How does a small protein grip a surface that mixes greasy side chains with charged and polar ones? The site here combines helices with a stretch of β-strand, so a binder has to cover hydrocarbon without leaving polar groups stranded. It belongs to a RelE/ParE family toxin from a type II toxin-antitoxin system of Aeromonas.

Target sequence: MNQYYNVQLTDTAINSLAICQNYKAKQLGGDFVAAKAAIAALATSAQNDLASRPLSFPLCMTAVEYGMDNVRERISKDGYRTLFTLDEGTNTVYITLVLHQKQNIVQALYTHCIIR

Starting design, a 69-residue minibinder: MSEYRIVEAEEKYGKKVFVVEDPDGEEYLYLYDEGEVDLPFKLRGDSFSFVTELDEDAVELIREYIENQ

Backbone model:
């Protein structure tokens, strides 16, 4: 698939990336420089995949269980979920949250998806 | 004399945050902590898009702003 989508982020997604930096830094013994680089690489990798093949990623089944059938997820090799929605009318992907799988995904979905 | 300007400076996301307007009138969000400017985002109304590299003129403006506080 060679389609190109615009990939954008919500304010909540930016906040979640900052939280991911802190989470990664704890795993790296407080090395914030390495953590920032790792999270930037994660975000770039997600952007590239979602710009070209967003429909190849499955629905977030936790979101489906809570009645949201339009949220998809990409999981990185080191366990970071990128939650996104797709607007086919504008060919735009909206990244709504990025979090590690060990973070409380149900709480995050409640806070952000219900408000939506 | 700079055509770059800081439109907004606040604390958000646990960081210092700057919105910088470039000479074309486009606004970018820059995150700053630990003495470093993070990868910026371009403002798109109520959302943001990725950018590929830092604008060194905007980074210099932010550093000068911080030094003068």
């Amino acid at each position: 698939m060679n389609q190109y989508y615009n990939v954008q982020l919500t304010d909540t997604a930016i906040n979640s990336l900052a939280i991911c930096q802190n989470y990664k830094a704890k795993q790296l013994g407080g090395d914030f420089v390495a953590a920032k680089a790792a999270i930037a690489a994660l975000a770039t990798s997600a952007q590239n995949d979602l710009a070209s093949r967003p429909l190849s990623f499955p629905l977030c089944m936790t979101a489906v269980e809570y009645g949201m059938d339009n949220v998809r997820e990409r999981i990185s090799k080191d366990g970071y979920r990128t939650l996104f929605t797709l607007d086919e009318g504008t060919n735009t992907v909206y990244i709504t949250l990025v979090l590690h799988q060990k973070q409380n995904i149900v709480q995050a979905l409640y806070t952000h998806c219900i408000i939506r | 004399m700079s055509e770059y300007r800081i439109v907004e400076a606040e604390e958000k996301y646990g960081k210092k945050v700057f919105v910088v307007e470039d000479p074309d009138g486009e606004e970018y969000l820059y995150l700053y902590d630990e003495g470093e400017v993070d990868l910026p985002f371009k403002l798109r109304g109520d959302s943001f898009s990725f950018v590929t590299e830092l604008d060194e003129d905007a980074v210099e403006l932010i550093r000068e702003y911080i030094e003068n506080q």

Every structure here is a prediction, and every effect on binding is computed from those structures rather than measured. Each design mutates one binder residue in the reference, meaning the best design so far, initially the starting one.

## Design 1: position 13

What happens on mutating tyrosine 13 to methionine, in a binder loop?

Result: The modelled interaction gets much weaker. Tyr13 hydrogen-bonds to the target's Asp11 and lies against Asp11, Ile14 and Asn15. Methionine has neither ring nor hydroxyl, and the complex can no longer be predicted reliably.

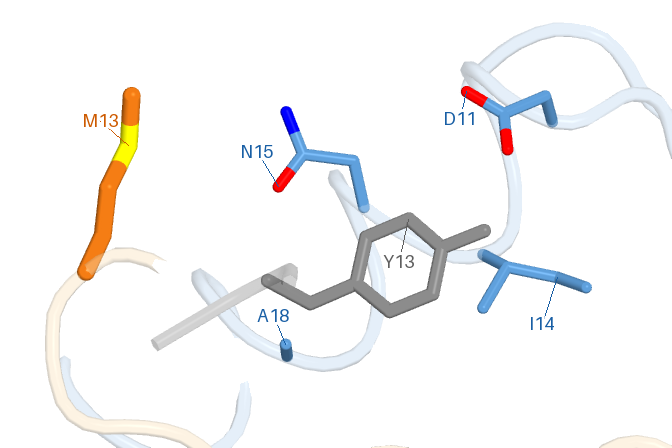
Tyrosine 13 to methionine, overlaid on the reference near Asp11, Ile14 and Asn15, with the old side chain gray, the new one orange and target residues blue. The close-ups each come from a single predicted structure, whose polar contacts are dashed; only those that persist from model to model count as bonds in the text.

## Design 2: position 47

How does serine 47 to glutamate fare in the binder's sixth strand?

Result: The modelled interaction weakens sharply. Ser47 hydrogen-bonds to the target's Gln8, while the mutant finds no dependable placement. A long, charged side chain may not fit where the small hydroxyl does.

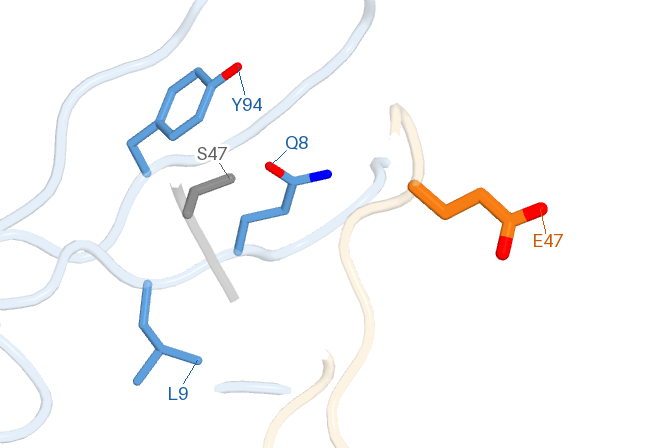
Serine 47 to glutamate, overlaid on the reference near target Gln8 and Tyr94.

## Design 3: position 48

Next door, what does phenylalanine 48 to histidine do?

Result: The modelled interaction is far weaker. Histidine keeps the backbone hydrogen bond to the target's Leu9 and the contact with Ile14, but loses Thr10 and Asp11. Nearby binder contacts also shift. The smaller, more polar ring probably covers this patch less well.

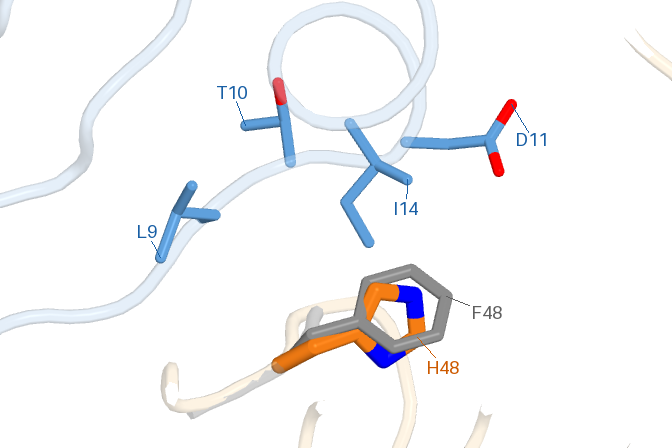
Phenylalanine 48 to histidine, with target Leu9, Thr10, Asp11 and Ile14.

## Design 4: position 48

And phenylalanine 48 to asparagine?

Result: The modelled interaction gets much weaker, with no reliable complex. A short amide is likely a poor replacement for a ring resting on the target's hydrophobic Ile14.

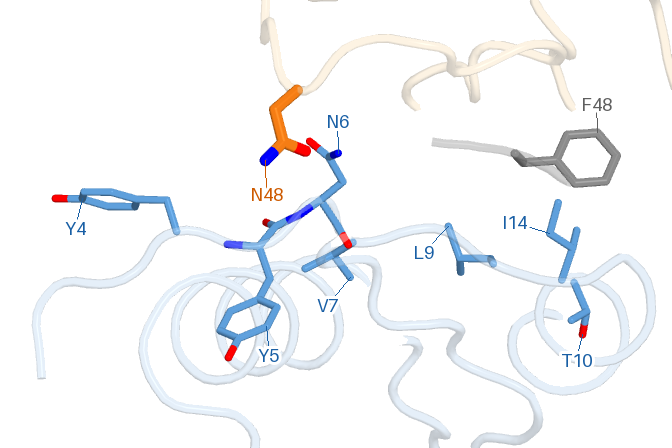
Phenylalanine 48 to asparagine, overlaid on the reference near target Leu9, Thr10 and Ile14.

## Design 5: position 49

What about serine 49 to glutamate, on the same strand?

Result: The modelled interaction gets stronger, and this becomes the reference. Both residues only graze the target's Val7 and Leu9, so direct contacts don't explain the gain. The binder's Phe50 trades Leu9 and Ile95 for Ala40 and Thr44, its Ser47 settles against Gln8, and its Asp33 loses a salt bridge to Lys36. The binder may be sitting a little differently.

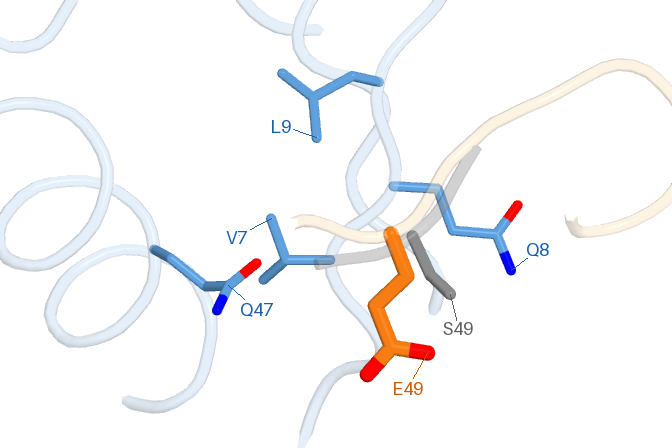
Serine 49 to glutamate, with target Val7 and Leu9.

## Design 6: position 52

Does threonine 52 to serine, in a binder loop, make a difference?

Result: The modelled interaction is about the same, and the reference stays. Thr52 rests against the target's Thr44, which serine, one methyl group smaller, scarcely reaches. That contact seems to contribute little.

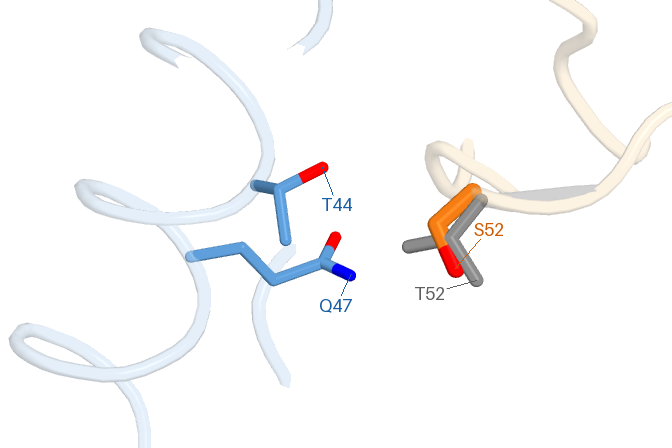
Threonine 52 to serine, with target Thr44 and Gln47.

## Design 7: position 50

Back in the sixth strand, how does phenylalanine 50 to glutamine do?

Result: The modelled interaction becomes much weaker. Phe50 lies across Ala40, Ala43, Thr44 and Gln47 on a target helix, with a backbone hydrogen bond to Gln47. Glutamine yields no trustworthy structure, perhaps because small, exposed alanines suit a flat ring better than a flexible amide.

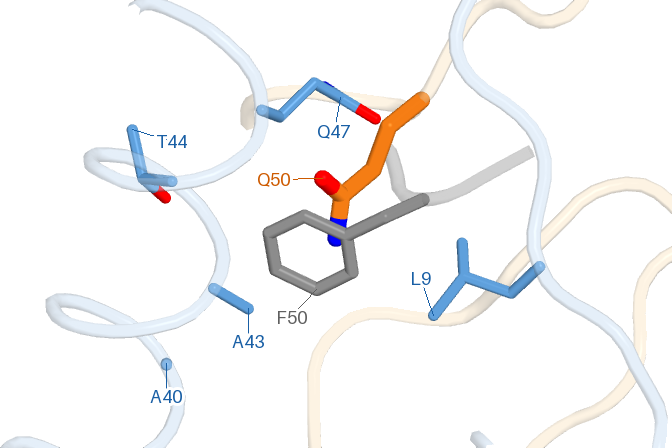
Phenylalanine 50 to glutamine, overlaid on the reference near target Ala40, Ala43 and Thr44.

## Design 8: position 50

What if the mutation is phenylalanine 50 to histidine?

Result: The modelled interaction weakens, though less than with glutamine. His50 keeps the target's Ala43 and Thr44 and the backbone bond, but no longer rests against Ala40 or Gln47. A smaller ring appears to do part of the job.

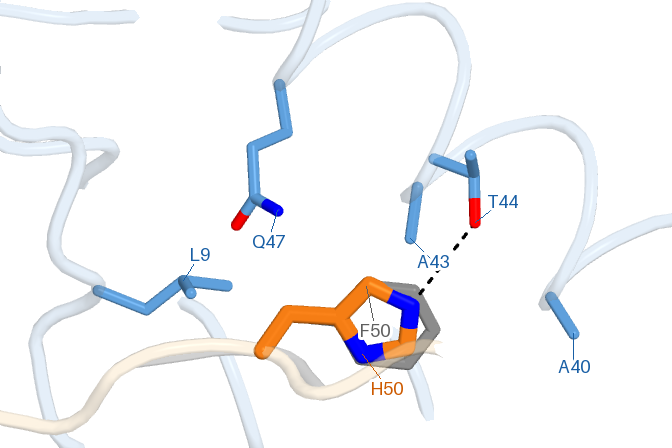
Phenylalanine 50 to histidine, with target Ala40, Ala43, Thr44 and Gln47.

## Design 9: position 12

What follows from lysine 12 to asparagine, in the binder's first strand?

Result: The modelled interaction is much weaker, and the binder's placement becomes uncertain. Lys12 forms a salt bridge with the target's Asp11, which short, neutral asparagine cannot reproduce.

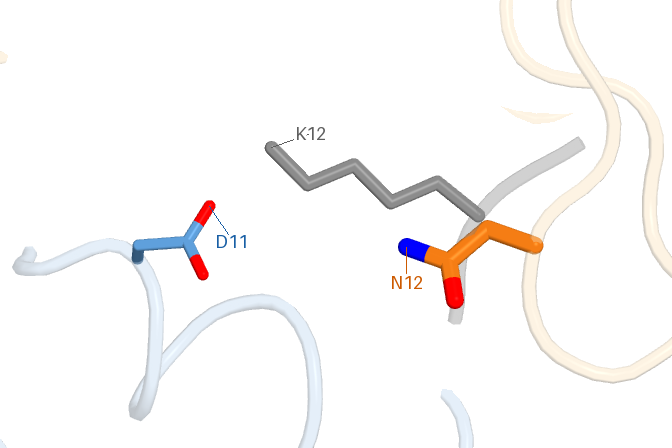
Lysine 12 to asparagine, overlaid on the reference near target Asp11.

## Design 10: position 38

In the fourth strand, what does aspartate 38 to serine bring?

Result: A stronger modelled interaction makes this the new reference, with Glu49 retained. Like aspartate, Ser38 hydrogen-bonds to the target's Gln21 and touches Lys36. The binder's Leu39 gains contact with the target's Ile39, and its Lys15 switches a hydrogen bond from Gln21 to Asn22. The smaller, neutral residue may let its neighbors fit more closely.

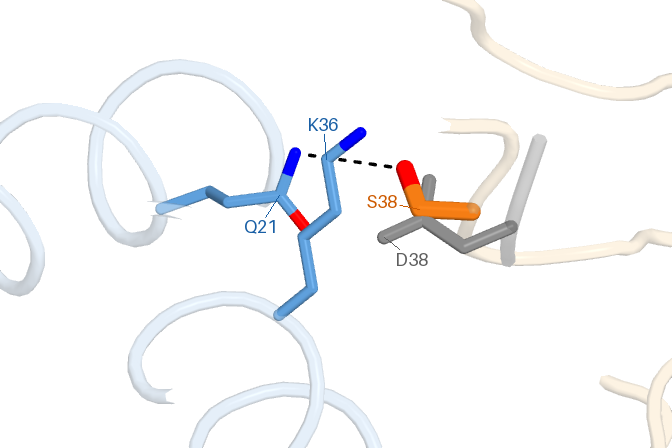
Aspartate 38 to serine, with target Gln21 and Lys36.

## Design 11: position 49

How does glutamate 49 to aspartate, one methylene shorter, compare?

Result: The modelled interaction gets far weaker, leaving no reliable complex. Glu49's faint contacts with the target's Val7 and Leu9 don't explain this, and charge alone cannot. Aspartate suits β-strands less well than glutamate or serine, so it may unsettle this one.

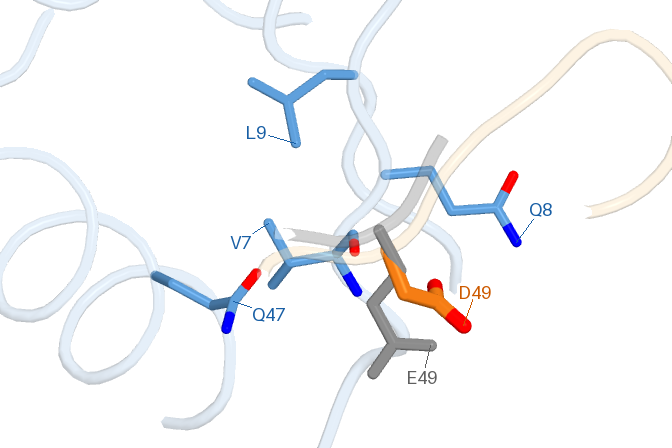
Glutamate 49 to aspartate, overlaid on the reference near target Val7 and Leu9.

## Design 12: position 44

What is the effect of arginine 44 to glutamine, in the fifth strand?

Result: The modelled interaction weakens greatly, and no dependable structure emerges. Arg44 leans on the target's Gln8. Its reach or charge may matter, but that contact alone hardly explains so large a loss.

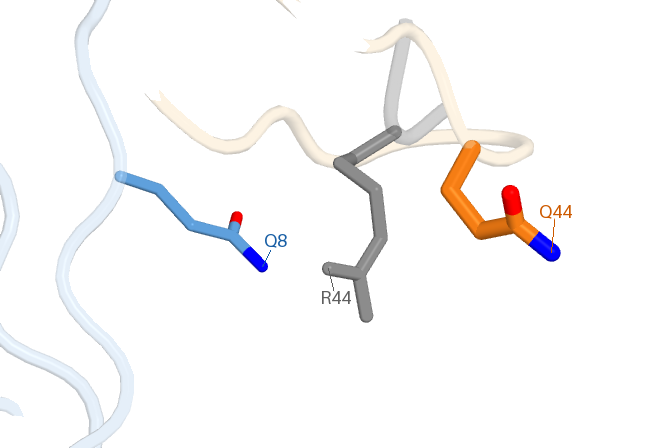
Arginine 44 to glutamine, overlaid on the reference near target Gln8.

## Design 13: position 13

What about tyrosine 13 to phenylalanine, which removes only the hydroxyl?

Result: The modelled interaction gets much weaker. Phe13 touches just the target's Asn15, losing Asp11 and Ile14, and the binder's Glu36 and Leu39 shed contacts too. Together with the methionine result, this suggests that the hydrogen bond to Asp11 holds the ring in place.

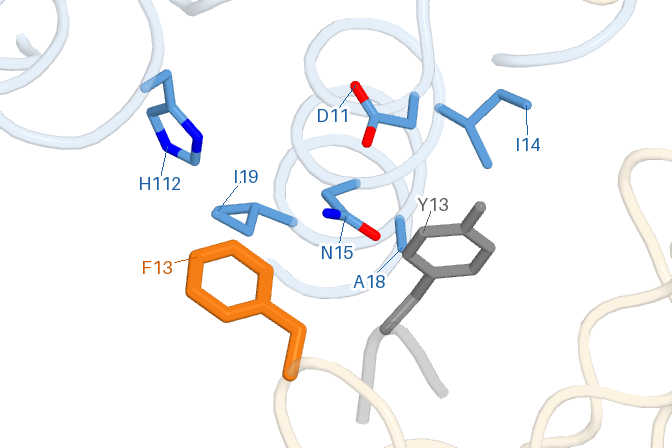
Tyrosine 13 to phenylalanine, with target Asp11, Ile14 and Asn15.

## Design 14: position 37

How does the fourth strand take valine 37 to phenylalanine?

Result: The modelled interaction is weaker. Either residue merely brushes the target's Lys36. The binder's Asp33 regains its salt bridge, but its Ser38, Leu39 and Lys15 lose contacts with Lys36, Ile39 and Asn22, respectively. The added bulk may displace these neighbors.

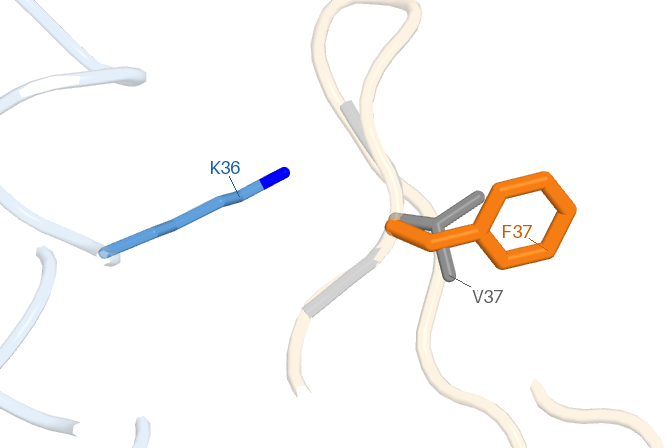
Valine 37 to phenylalanine, with target Lys36.

## Design 15: position 48

What happens with phenylalanine 48 to leucine?

Result: The modelled interaction weakens drastically, with no credible placement. Phe48 covers the target's Asp11 and Ile14 while pairing with the Leu9 backbone. Given histidine and asparagine as well, the position seems to need a large ring as well as hydrophobicity.

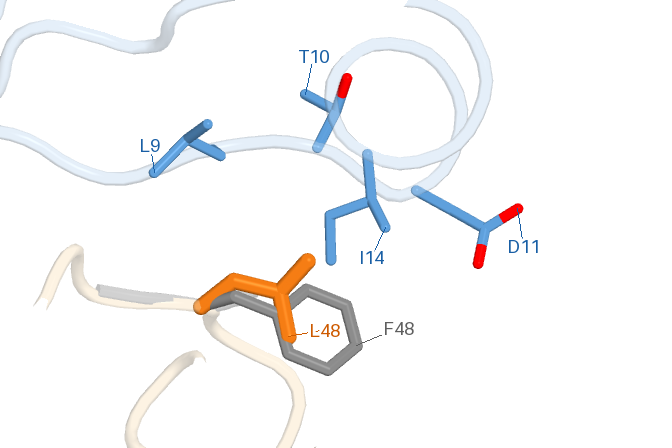
Phenylalanine 48 to leucine, overlaid on the reference near target Leu9, Asp11 and Ile14.

## Design 16: position 50

And phenylalanine 50 to valine?

Result: The modelled interaction is far weaker, and the complex is again uncertain. Valine is hydrophobic but probably too short to span the target's Ala40, Ala43 and Thr44. Only the ring-bearing histidine has come closer to phenylalanine here.

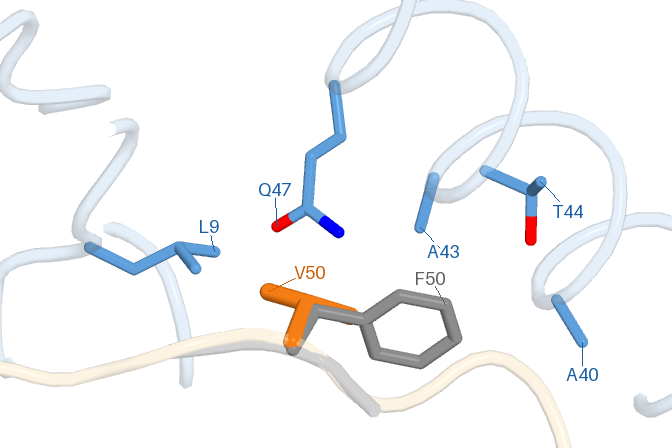
Phenylalanine 50 to valine, overlaid on the reference near target Ala40, Ala43 and Thr44.

## Design 17: position 34

In another binder loop, what does glutamate 34 to histidine do?

Result: The modelled interaction strengthens, and His34 joins Ser38 and Glu49 in the reference. Both residues touch the target's Phe32, but an imidazole ring is plausibly a better partner for it than a carboxylate. The binder's Lys15 also regains its hydrogen bond to Gln21, and its Phe48 picks up Thr10.

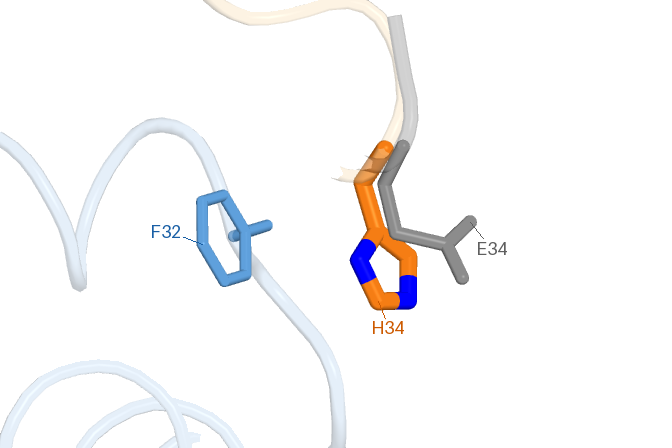
Glutamate 34 to histidine, with target Phe32.

## Design 18: position 39

How does leucine 39 to valine, in a binder loop, turn out?

Result: The modelled interaction gets much weaker. Leu39 nestles among the target's Leu17, Gln21, Ile39 and Ala40. Valine gives no reliable complex, perhaps because it cannot reach far enough into this mostly hydrophobic cluster.

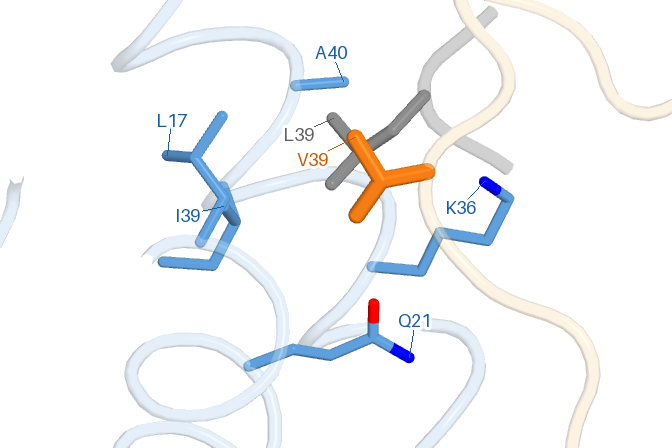
Leucine 39 to valine, overlaid on the reference near target Leu17, Gln21, Ile39 and Ala40.

## Design 19: position 47

What does serine 47 to threonine change?

Result: The modelled interaction is essentially unchanged, so serine stays. Thr47 keeps the hydrogen bond to the target's Gln8 and the contacts with Gln8 and Tyr94. Unlike glutamate, it preserves the short hydroxyl this spot appears to favor.

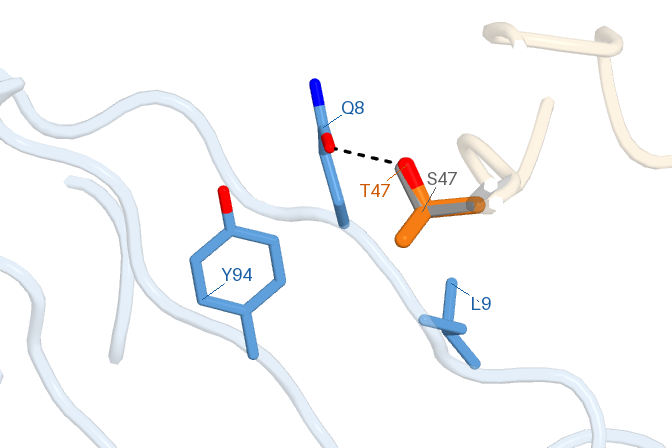
Serine 47 to threonine, with target Gln8 and Tyr94.

## What the target wants

The best is design 17, carrying serine 49 to glutamate, aspartate 38 to serine and glutamate 34 to histidine. Its modelled interaction is much stronger than the starting design's, and its interface is confidently predicted.

Final sequence: MSEYRIVEAEEKYGKKVFVVEDPDGEEYLYLYDHGEVSLPFKLRGDSFEFVTELDEDAVELIREYIENQ

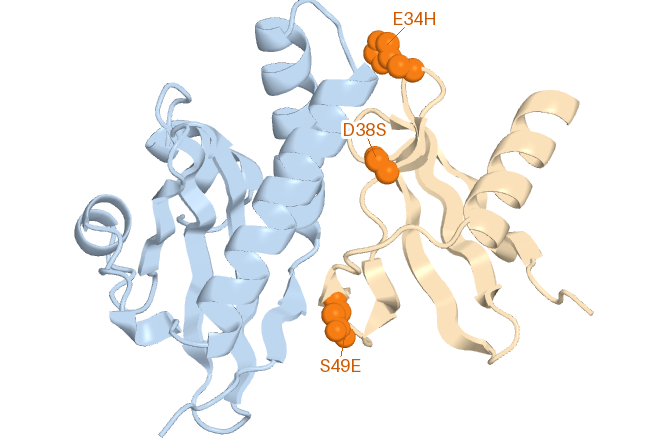
The final complex, with the target pale blue, the binder pale orange and the mutated side chains as orange spheres.

The predictions favor a binder strand that bonds to the target's Leu9 backbone and carries two large hydrophobic rings: Phe48 over Ile14, and Phe50 over Ala40, Ala43 and Thr44. The binder's Leu39 supplies a further hydrophobic anchor near the target's Leu17 and Ile39.

Among polar contacts, they favor both the binder's Lys12 charge and its Tyr13 hydroxyl at the target's Asp11, and Arg44 with a small hydroxyl residue at binder position 47 beside Gln8. Histidine at binder position 34, serine at 38 and glutamate at 49 each improve the modelled interaction, while 52 accepts serine or threonine.

They argue against shrinking the hydrophobic anchors or making them polar, removing either partner of Asp11, and placing phenylalanine at binder position 37, glutamate at 47 or aspartate at 49.